The target was Type-4 uracil-DNA glycosylase.

Target sequence: MRLEDLAEEILRCEKCPLHLNRKRAVPGEGNPNSRIMFVGEAPGRNEDEMGRPFVGAAGKLLEELLISIGLRRQDVFITNVVKCRPPNNRDPRPEEIEACLPYLKAQIELIDPEILVPLGRHSVGVLLGRIGEISILRVRGKVYEVEVFGAIRKVLPTLHPAAALYNPRLKPLIREDFEKLKSLISSGLEGWF

Starting minibinder sequence: SKEEEELEEALDEVAGAENDDYMLKKFKQVQKAKNKEEIVEVLKEMSKEDVELLYKIFKFSGDPNAKFYMKVIKEYLKLIQ

Computed backbone of the complex, before any changes:
Amino acid sequence: MRLEDLAEEILRCEKCPLHLNRKRAVPGEGNPNSRIMFVGEAPGRNEDEMGRPFVGAAGKLLEELLISIGLRRQDVFITNVVKCRPPNNRDPRPEEIEACLPYLKAQIELIDPEILVPLGRHSVGVLLGRIGEISILRVRGKVYEVEVFGAIRKVLPTLHPAAALYNPRLKPLIREDFEKLKSLISSGLEGWF
Amino acid sequence: SKEEEELEEALDEVAGAENDDYMLKKFKQVQKAKNKEEIVEVLKEMSKEDVELLYKIFKFSGDPNAKFYMKVIKEYLKLIQ
């Protein structure tokens, strides 16, 4: 299966109730051969309307952070744990995550990224298999080498960019984490191309 | 530290706002309000659930005026219930 075929499958998905209120499913976008994949939690209002991930104010900050380390959106792959917007700004329910997770698994298997960057504690919990309380302030900025969907990958958690929009004191922390990402890319021979 | 513990708790409370530019817009409109009446005008445009979330966002924000905004929001919520 190609990544484009998977995206078409996601656009038509009815496997959980979230499809009932979405305007558009949001598969994700970017480099299909990316070394780096960013994983948020869920589409918001703008993402739902446009069918693209991270296109609101949080998305603009994400782009700024990428540019600061020499990357653009097209150099990475950006997606969410769930592909449809939950109603009323609620978090996705465990059964909704479970129903949608096979798509994230397939995306990770097809793209085969070296580095996963979960954005926020909920995405961290999903990728590390730790359902329950995650202290994002304790785990951010650390590189975890763990098995994610059949291969050992690096997981570098950080805060969701939206947190810095509400509390500007958090922006330096996210910036620090992106500098860590830059150093991980630079340490590989492949990163010199 | 006590400040870090409060921030961690507040981060959990605002998770629902992370992907919603509508909430960011409302947050900024309240920050620009010159008085209580202008804050209430913003709140009247919102659902009760979103007003409750906005309260938590200001608690999280570290805004120097957050306590004032939170007080107005709390008073508003009492009036509509």

All structures and effects on binding described here were computed, and none has been tested by experiment.

The first mutant was Glu8Asp, in the binder's first helix, where Glu8 hydrogen-bonded to the target's Ser135 and lay against Ser135 and Leu137. The substitution was predicted to be roughly neutral for affinity, and the starting design was kept. Asp8 retained those contacts and added a hydrogen bond to the Leu137 backbone, although the binder's Asp20 lost its salt bridge to the target's Arg45. A shorter carboxylate seemed able to do the same job.

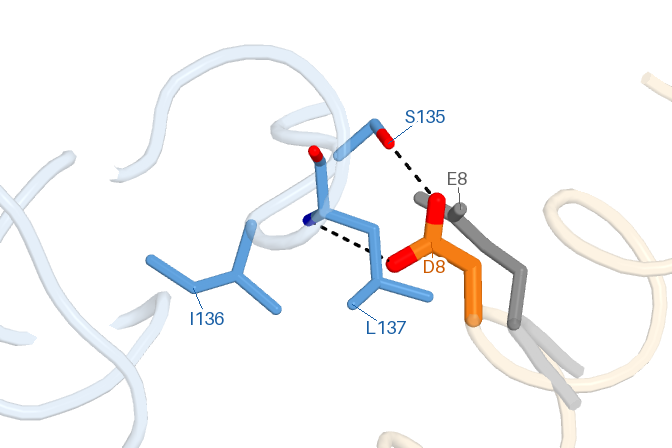
Glu8Asp beside the target's Ser135, Ile136 and Leu137, with the old side chain gray, the new one orange and target residues blue. The close-ups each come from a single predicted structure, whose polar contacts are dashed; a bond that most other predictions lack is treated as absent in the text.

Leu53Lys replaced a leucine in the binder's fourth helix that had no consistent contact with the target. According to the model, it left binding essentially unaffected, and it was not adopted. Lys53 reached the backbone of the target's Asn88 with a hydrogen bond, but packing lost by the binder's Asp12, Ala17 and Asp20 may have offset this.

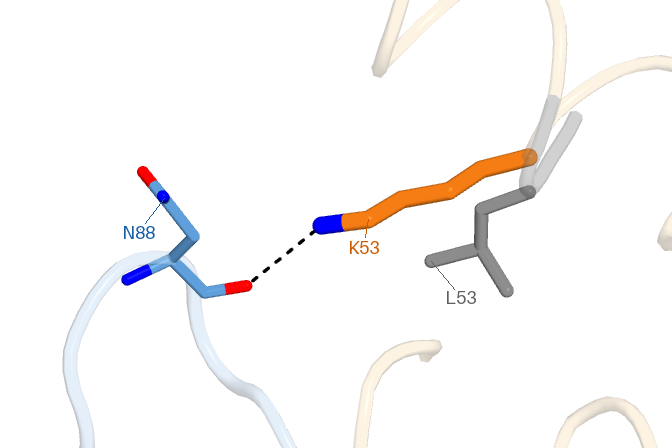
Leu53Lys with the target's Asn88.

Asp12Asn removed the charge from a first-helix residue that rested against the target's Arg121 and formed a salt bridge with it. This mutant was predicted to outperform the starting design and became the best design so far, the basis for the next mutants. Asn12 stayed against Arg121 and hydrogen-bonded to it. Elsewhere, the binder's Leu11 lost its packing on the target's Leu137, and the Asp20 salt bridge disappeared. These contacts did not explain the gain, but a neutral amide evidently sufficed beside this arginine.

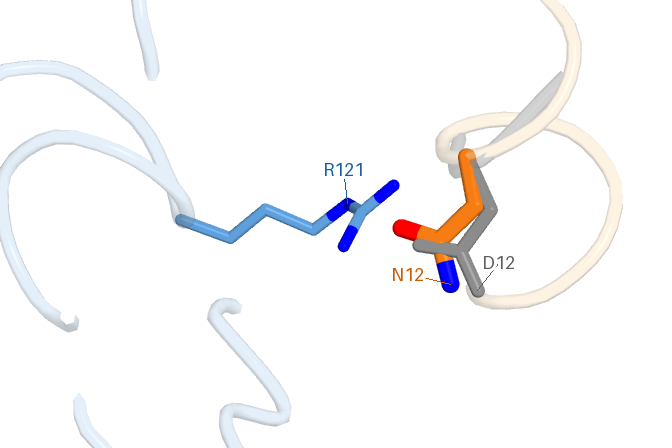
Asp12Asn with the target's Arg121.

Gly16Ala added a methyl group in the first helix, where the glycine only grazed the target's Asn89 and Asp91. It seemed to leave predicted affinity where it was, and Gly16 stayed. The alanine made similarly faint contact with Asn89 and Arg90, suggesting room for a methyl group but little for it to grip.

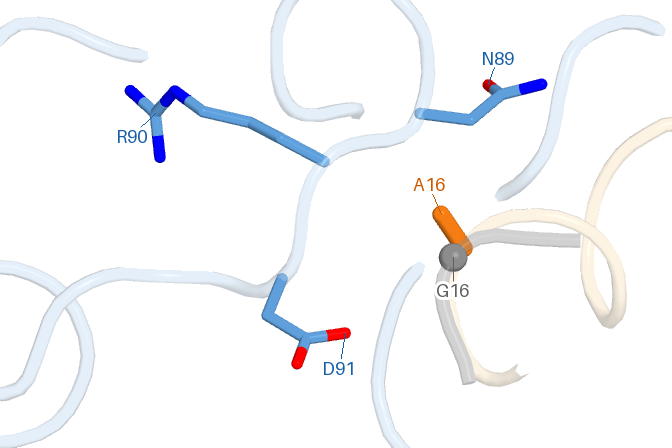
Gly16Ala near the target's Asn89, Arg90 and Asp91.

Glu8Phe put an aromatic ring at binder position 8. In the best design so far, Glu8 packed against the target's Ser135 and Leu137 and hydrogen-bonded to Ser135 and the backbone of Ile136 and Leu137. In this mutant, the modeled interaction was greatly weakened. The binder shifted, leaving Phe8 against the target's Leu137, Arg169 and Leu170, while the binder's Leu7 came off Leu137 and its Phe60 came off Ala163. The ring could not accept the hydrogen bonds that had probably held this end of the helix in place.

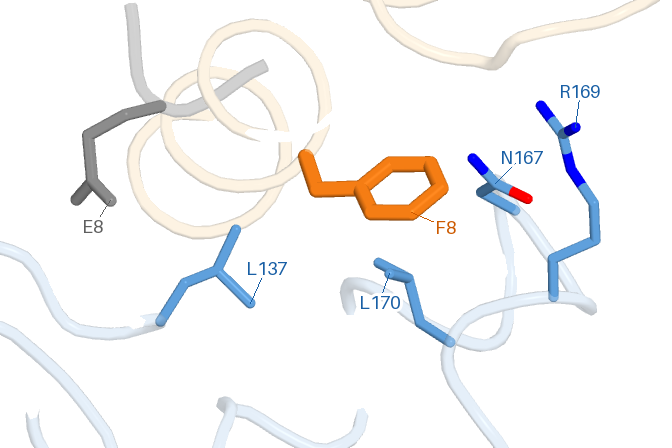
Glu8Phe with the target's Leu137, Asn167, Arg169 and Leu170, the old binder overlaid on the new pose.

Phe27Ala removed a ring from the binder's second helix that had packed against the target's Tyr166. The predicted consequence for complex formation was a loss. Ala27 made no lasting contact with the target, so the likely cost was the missing nonpolar cover over the tyrosine.

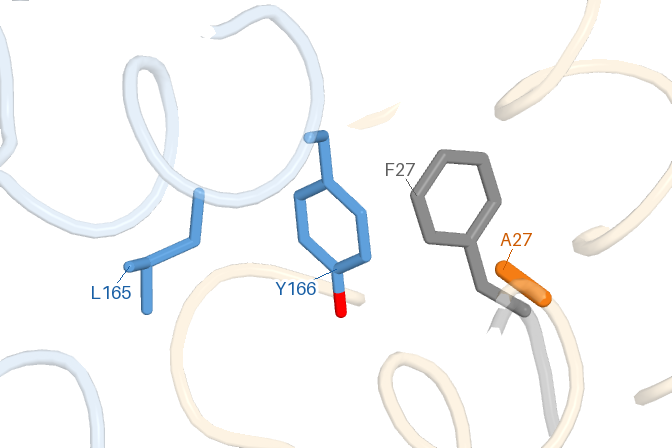
Phe27Ala near the target's Leu165 and Tyr166.

Ala17Val enlarged a first-helix residue that touched the target's Tyr166 and hydrogen-bonded to it through its own backbone. The substitution reduced predicted affinity. Val17 still touched the tyrosine, but the hydrogen bond was gone. A side chain branched so close to the backbone may have disturbed the approach, and valine also suits a helix less well than alanine.

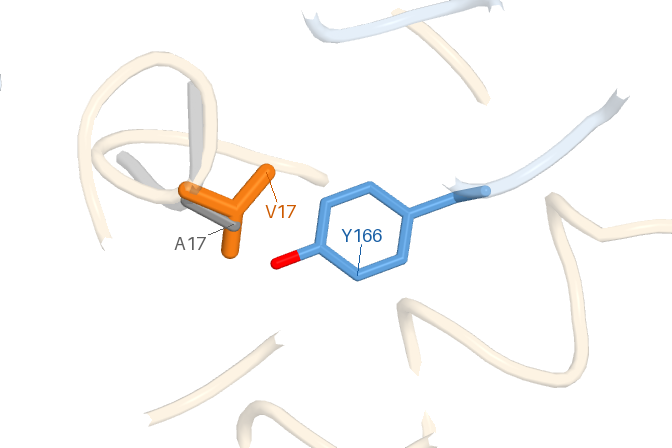
Ala17Val with the target's Tyr166.

Asn12His exchanged the binder amide that packed against and hydrogen-bonded to the target's Arg121 for an imidazole. In the model, this decreased binding. His12 kept both interactions, but the binder's Asn19 lost its hydrogen bond to the target's His160 and gained a backbone-to-backbone one with Arg45. The bulkier ring may have nudged the binder, though the local contacts did not account for the decline.

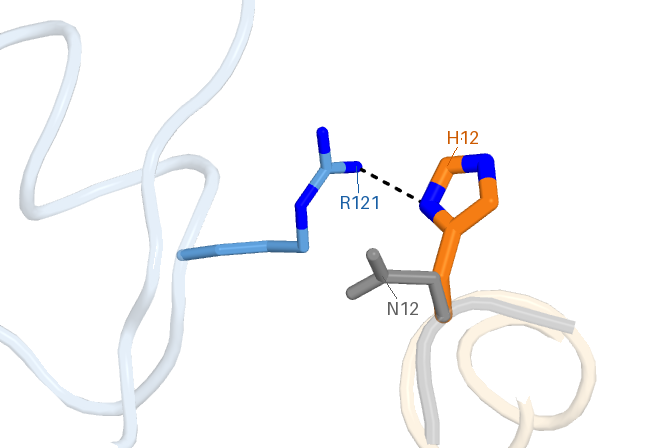
Asn12His with the target's Arg121.

Glu8Leu placed an aliphatic side chain where the binder's glutamate hydrogen-bonded to the target's Ser135 and the neighboring backbone. This mutant was predicted to fall far short of the best design so far. Leu8 still packed against Ser135 and Leu137, but the hydrogen bonds vanished and the binder moved. With aspartate tolerated and both hydrophobic replacements costly, the position appeared to need a hydrogen-bond acceptor.

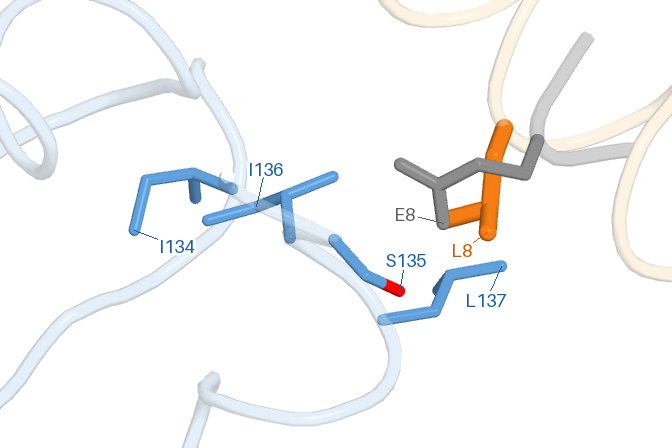
Glu8Leu beside the target's Ile134, Ser135, Ile136 and Leu137.

Gly16Ser introduced a hydroxyl where the binder's glycine lightly brushed the target's Asn89 and Asp91. Predicted affinity appeared to stay about the same, and the change was not kept. Ser16 brushed the same residues without forming a hydrogen bond. Like alanine, it apparently fitted without contributing.

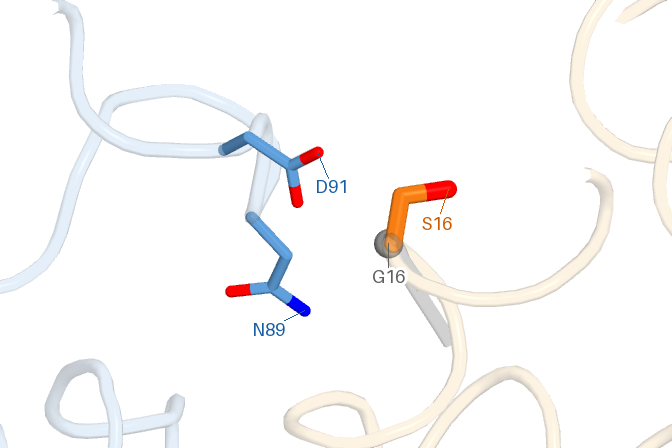
Gly16Ser near the target's Asn89 and Asp91.

Leu24Val shortened a second-helix residue that lay against the target's Leu165 and Tyr166 and made a backbone hydrogen bond to the tyrosine. The computed interaction was weakened. Val24 kept its packing on Tyr166 but lost both Leu165 and the hydrogen bond, while the binder's Asp21 gained packing on the target's Asn46. Leucine's extra reach was probably needed to span this hydrophobic patch.

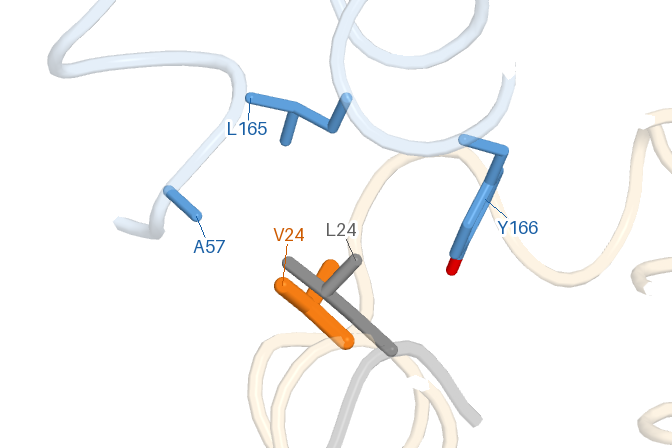
Leu24Val with the target's Ala57, Leu165 and Tyr166.

Ala15Lys placed a long, positive side chain in the first helix, where the alanine had made only glancing contact with the target's Asp91 and His122. The change made no real difference to predicted complex formation, and Ala15 stayed. Lys15 did form a salt bridge with the target's Glu41, but the cost of ordering and desolvating a flexible lysine may have canceled the benefit.

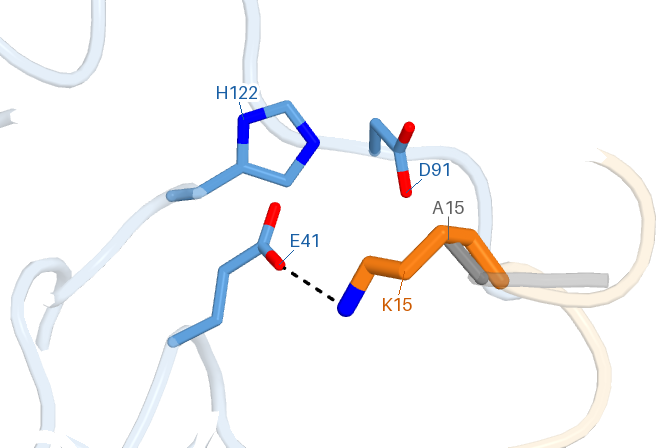
Ala15Lys near the target's Glu41, Asp91 and His122.

Leu11Val trimmed a first-helix leucine that sat in loose contact with the target's Ile136, Leu159 and Ala163. The substitution sharply reduced predicted affinity. Val11 was just as loosely engaged, with Ile136, Leu159 and Leu170. The binder's Asn19 lost its hydrogen bond to the target's His160, while Asp20 regained its salt bridge to Arg45. These differences hardly explained so large an effect; leucine may have filled space or supported the helix in a way valine could not.

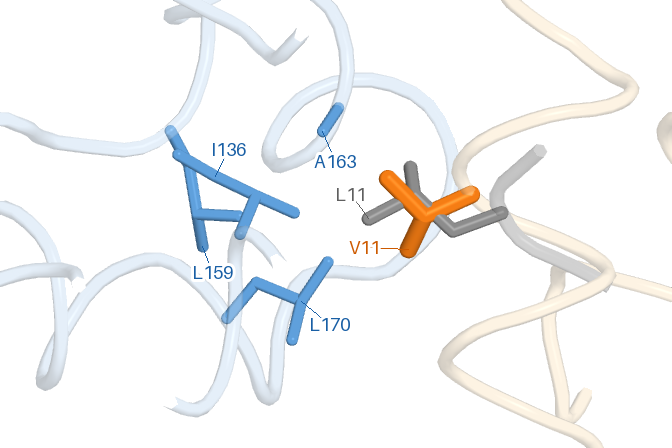
Leu11Val among the target's Ile136, Leu159, Ala163 and Leu170.

Asp21Met changed a second-helix aspartate that hydrogen-bonded to the target's Asn46 and the backbone of Ala57 while resting against Gly56. According to the model, binding decreased greatly, and the binder could no longer be placed reliably on the target. No new contacts could therefore be read. The short carboxylate had probably served as an anchor at the start of the target helix bearing Ala57, where backbone NH groups would welcome it and methionine would be a poor substitute.

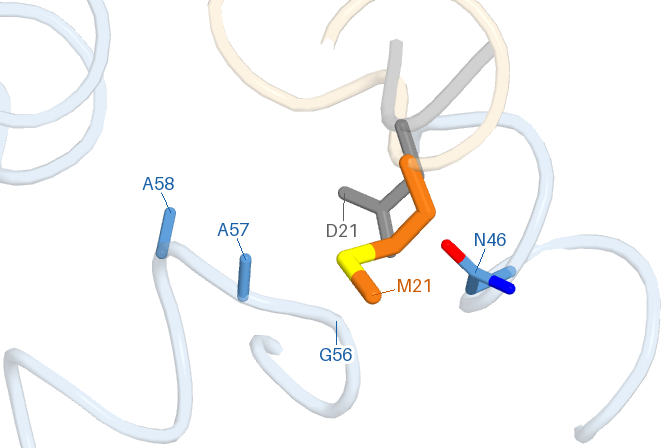
Asp21Met near the target's Asn46, Gly56, Ala57 and Ala58.

Phe60Tyr added a hydroxyl to a fourth-helix ring that nestled among the target's Ala163, Tyr166, Asn167 and Leu170, with a backbone hydrogen bond to Asn167. This mutant was predicted to underperform the best design so far by a wide margin. Tyr60 kept all those contacts and even hydrogen-bonded to the Ala163 backbone, so no lost contact explained the result. Burying a hydroxyl in this largely nonpolar site may have cost more than the new bond returned.

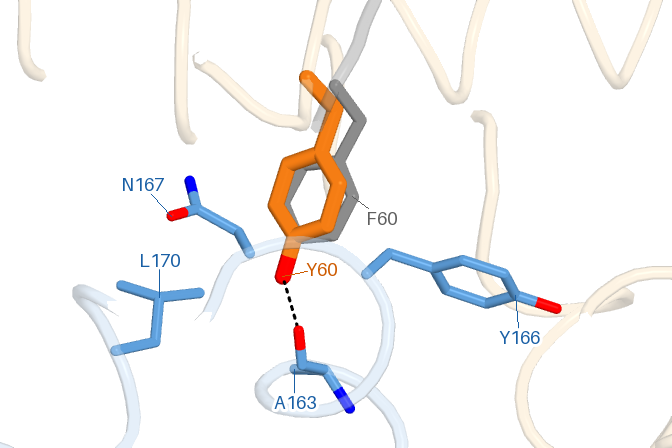
Phe60Tyr among the target's Ala163, Tyr166, Asn167 and Leu170.

Asn19Ala removed an amide from the loop between the binder's first two helices, where it hydrogen-bonded to the target's His160 and the Ala42 backbone. It seemed to leave predicted affinity lower. Ala19 merely packed against the target's Ala162, and the binder's Ala17 packing and Leu24 hydrogen bond with Tyr166 were lost. Contacts gained by the binder's Leu11, Asp20 and Tyr22 did not make up for this, suggesting that the asparagine helped position the loop and its neighbors.

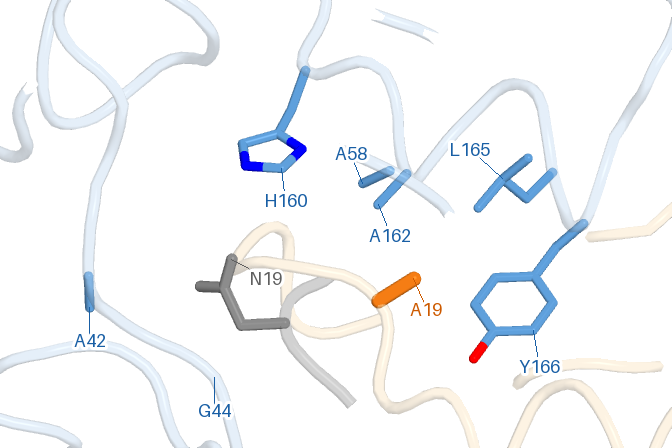
Asn19Ala with the target's Ala42, His160, Ala162 and Tyr166 among the residues drawn.

Glu18Met replaced an acid at the end of the first helix that packed against the target's His160 and Ala162, close to the like-charged Glu41. In this mutant, the predicted interaction was strengthened, and the change was kept. Met18 packed against the target's Ala163 and Tyr166 and made a backbone hydrogen bond to the tyrosine, which the binder's Ala17 no longer contacted. The binder's Gly16 gained a backbone hydrogen bond to Asp91 and its Asp20 recovered the Arg45 salt bridge, while its Asn19 gave up the Ala42 bond and packed on His160. Relief of charge repulsion and added nonpolar packing probably both helped.

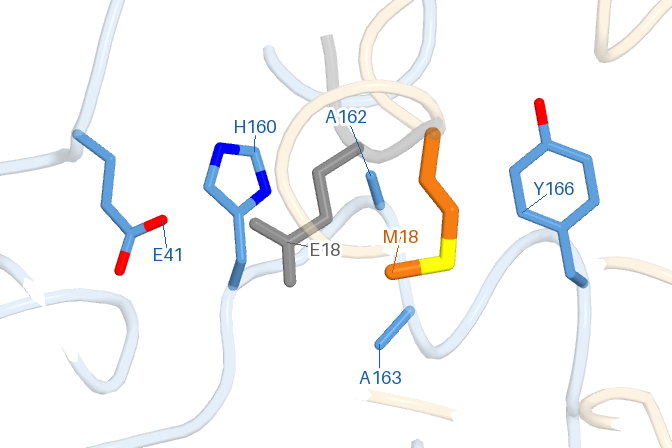
Glu18Met with the target's Glu41, His160, Ala162, Ala163 and Tyr166.

The best design overall was Asp12Asn/Glu18Met, which was predicted to bind far better than the starting design, with a confidently modeled interface.

Final sequence: SKEEEELEEALNEVAGAMNDDYMLKKFKQVQKAKNKEEIVEVLKEMSKEDVELLYKIFKFSGDPNAKFYMKVIKEYLKLIQ

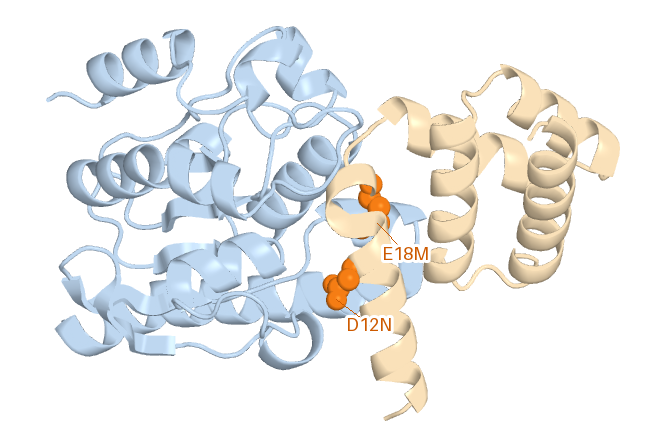
The whole final complex, with the target pale blue, the binder pale orange and the side chains that differ from the start as orange spheres.

The predictions favored a binder that surrounded the target's Tyr166 and neighboring residues with nonpolar side chains: Met18, Leu24, Phe27 and Phe60, alongside the unvaried Ile57. Around that center, they favored a carboxylate at binder position 8 for the target's Ser135 and nearby backbone, Asp21 for Asn46 and Ala57, Asn19 beside His160, and asparagine over aspartate or histidine at position 12, facing Arg121. The binder's Leu11 mattered despite its light contacts, whereas positions 15, 16 and 53 tolerated the changes tried without benefiting.

The models argued against hydrophobic replacements at binder positions 8 and 21, smaller side chains at 19 and 27, valine at 11, 17 or 24, a hydroxyl on the ring at 60, and an acid at 18 near the target's Glu41. An added hydrogen bond or salt bridge was not in itself enough to improve predicted binding.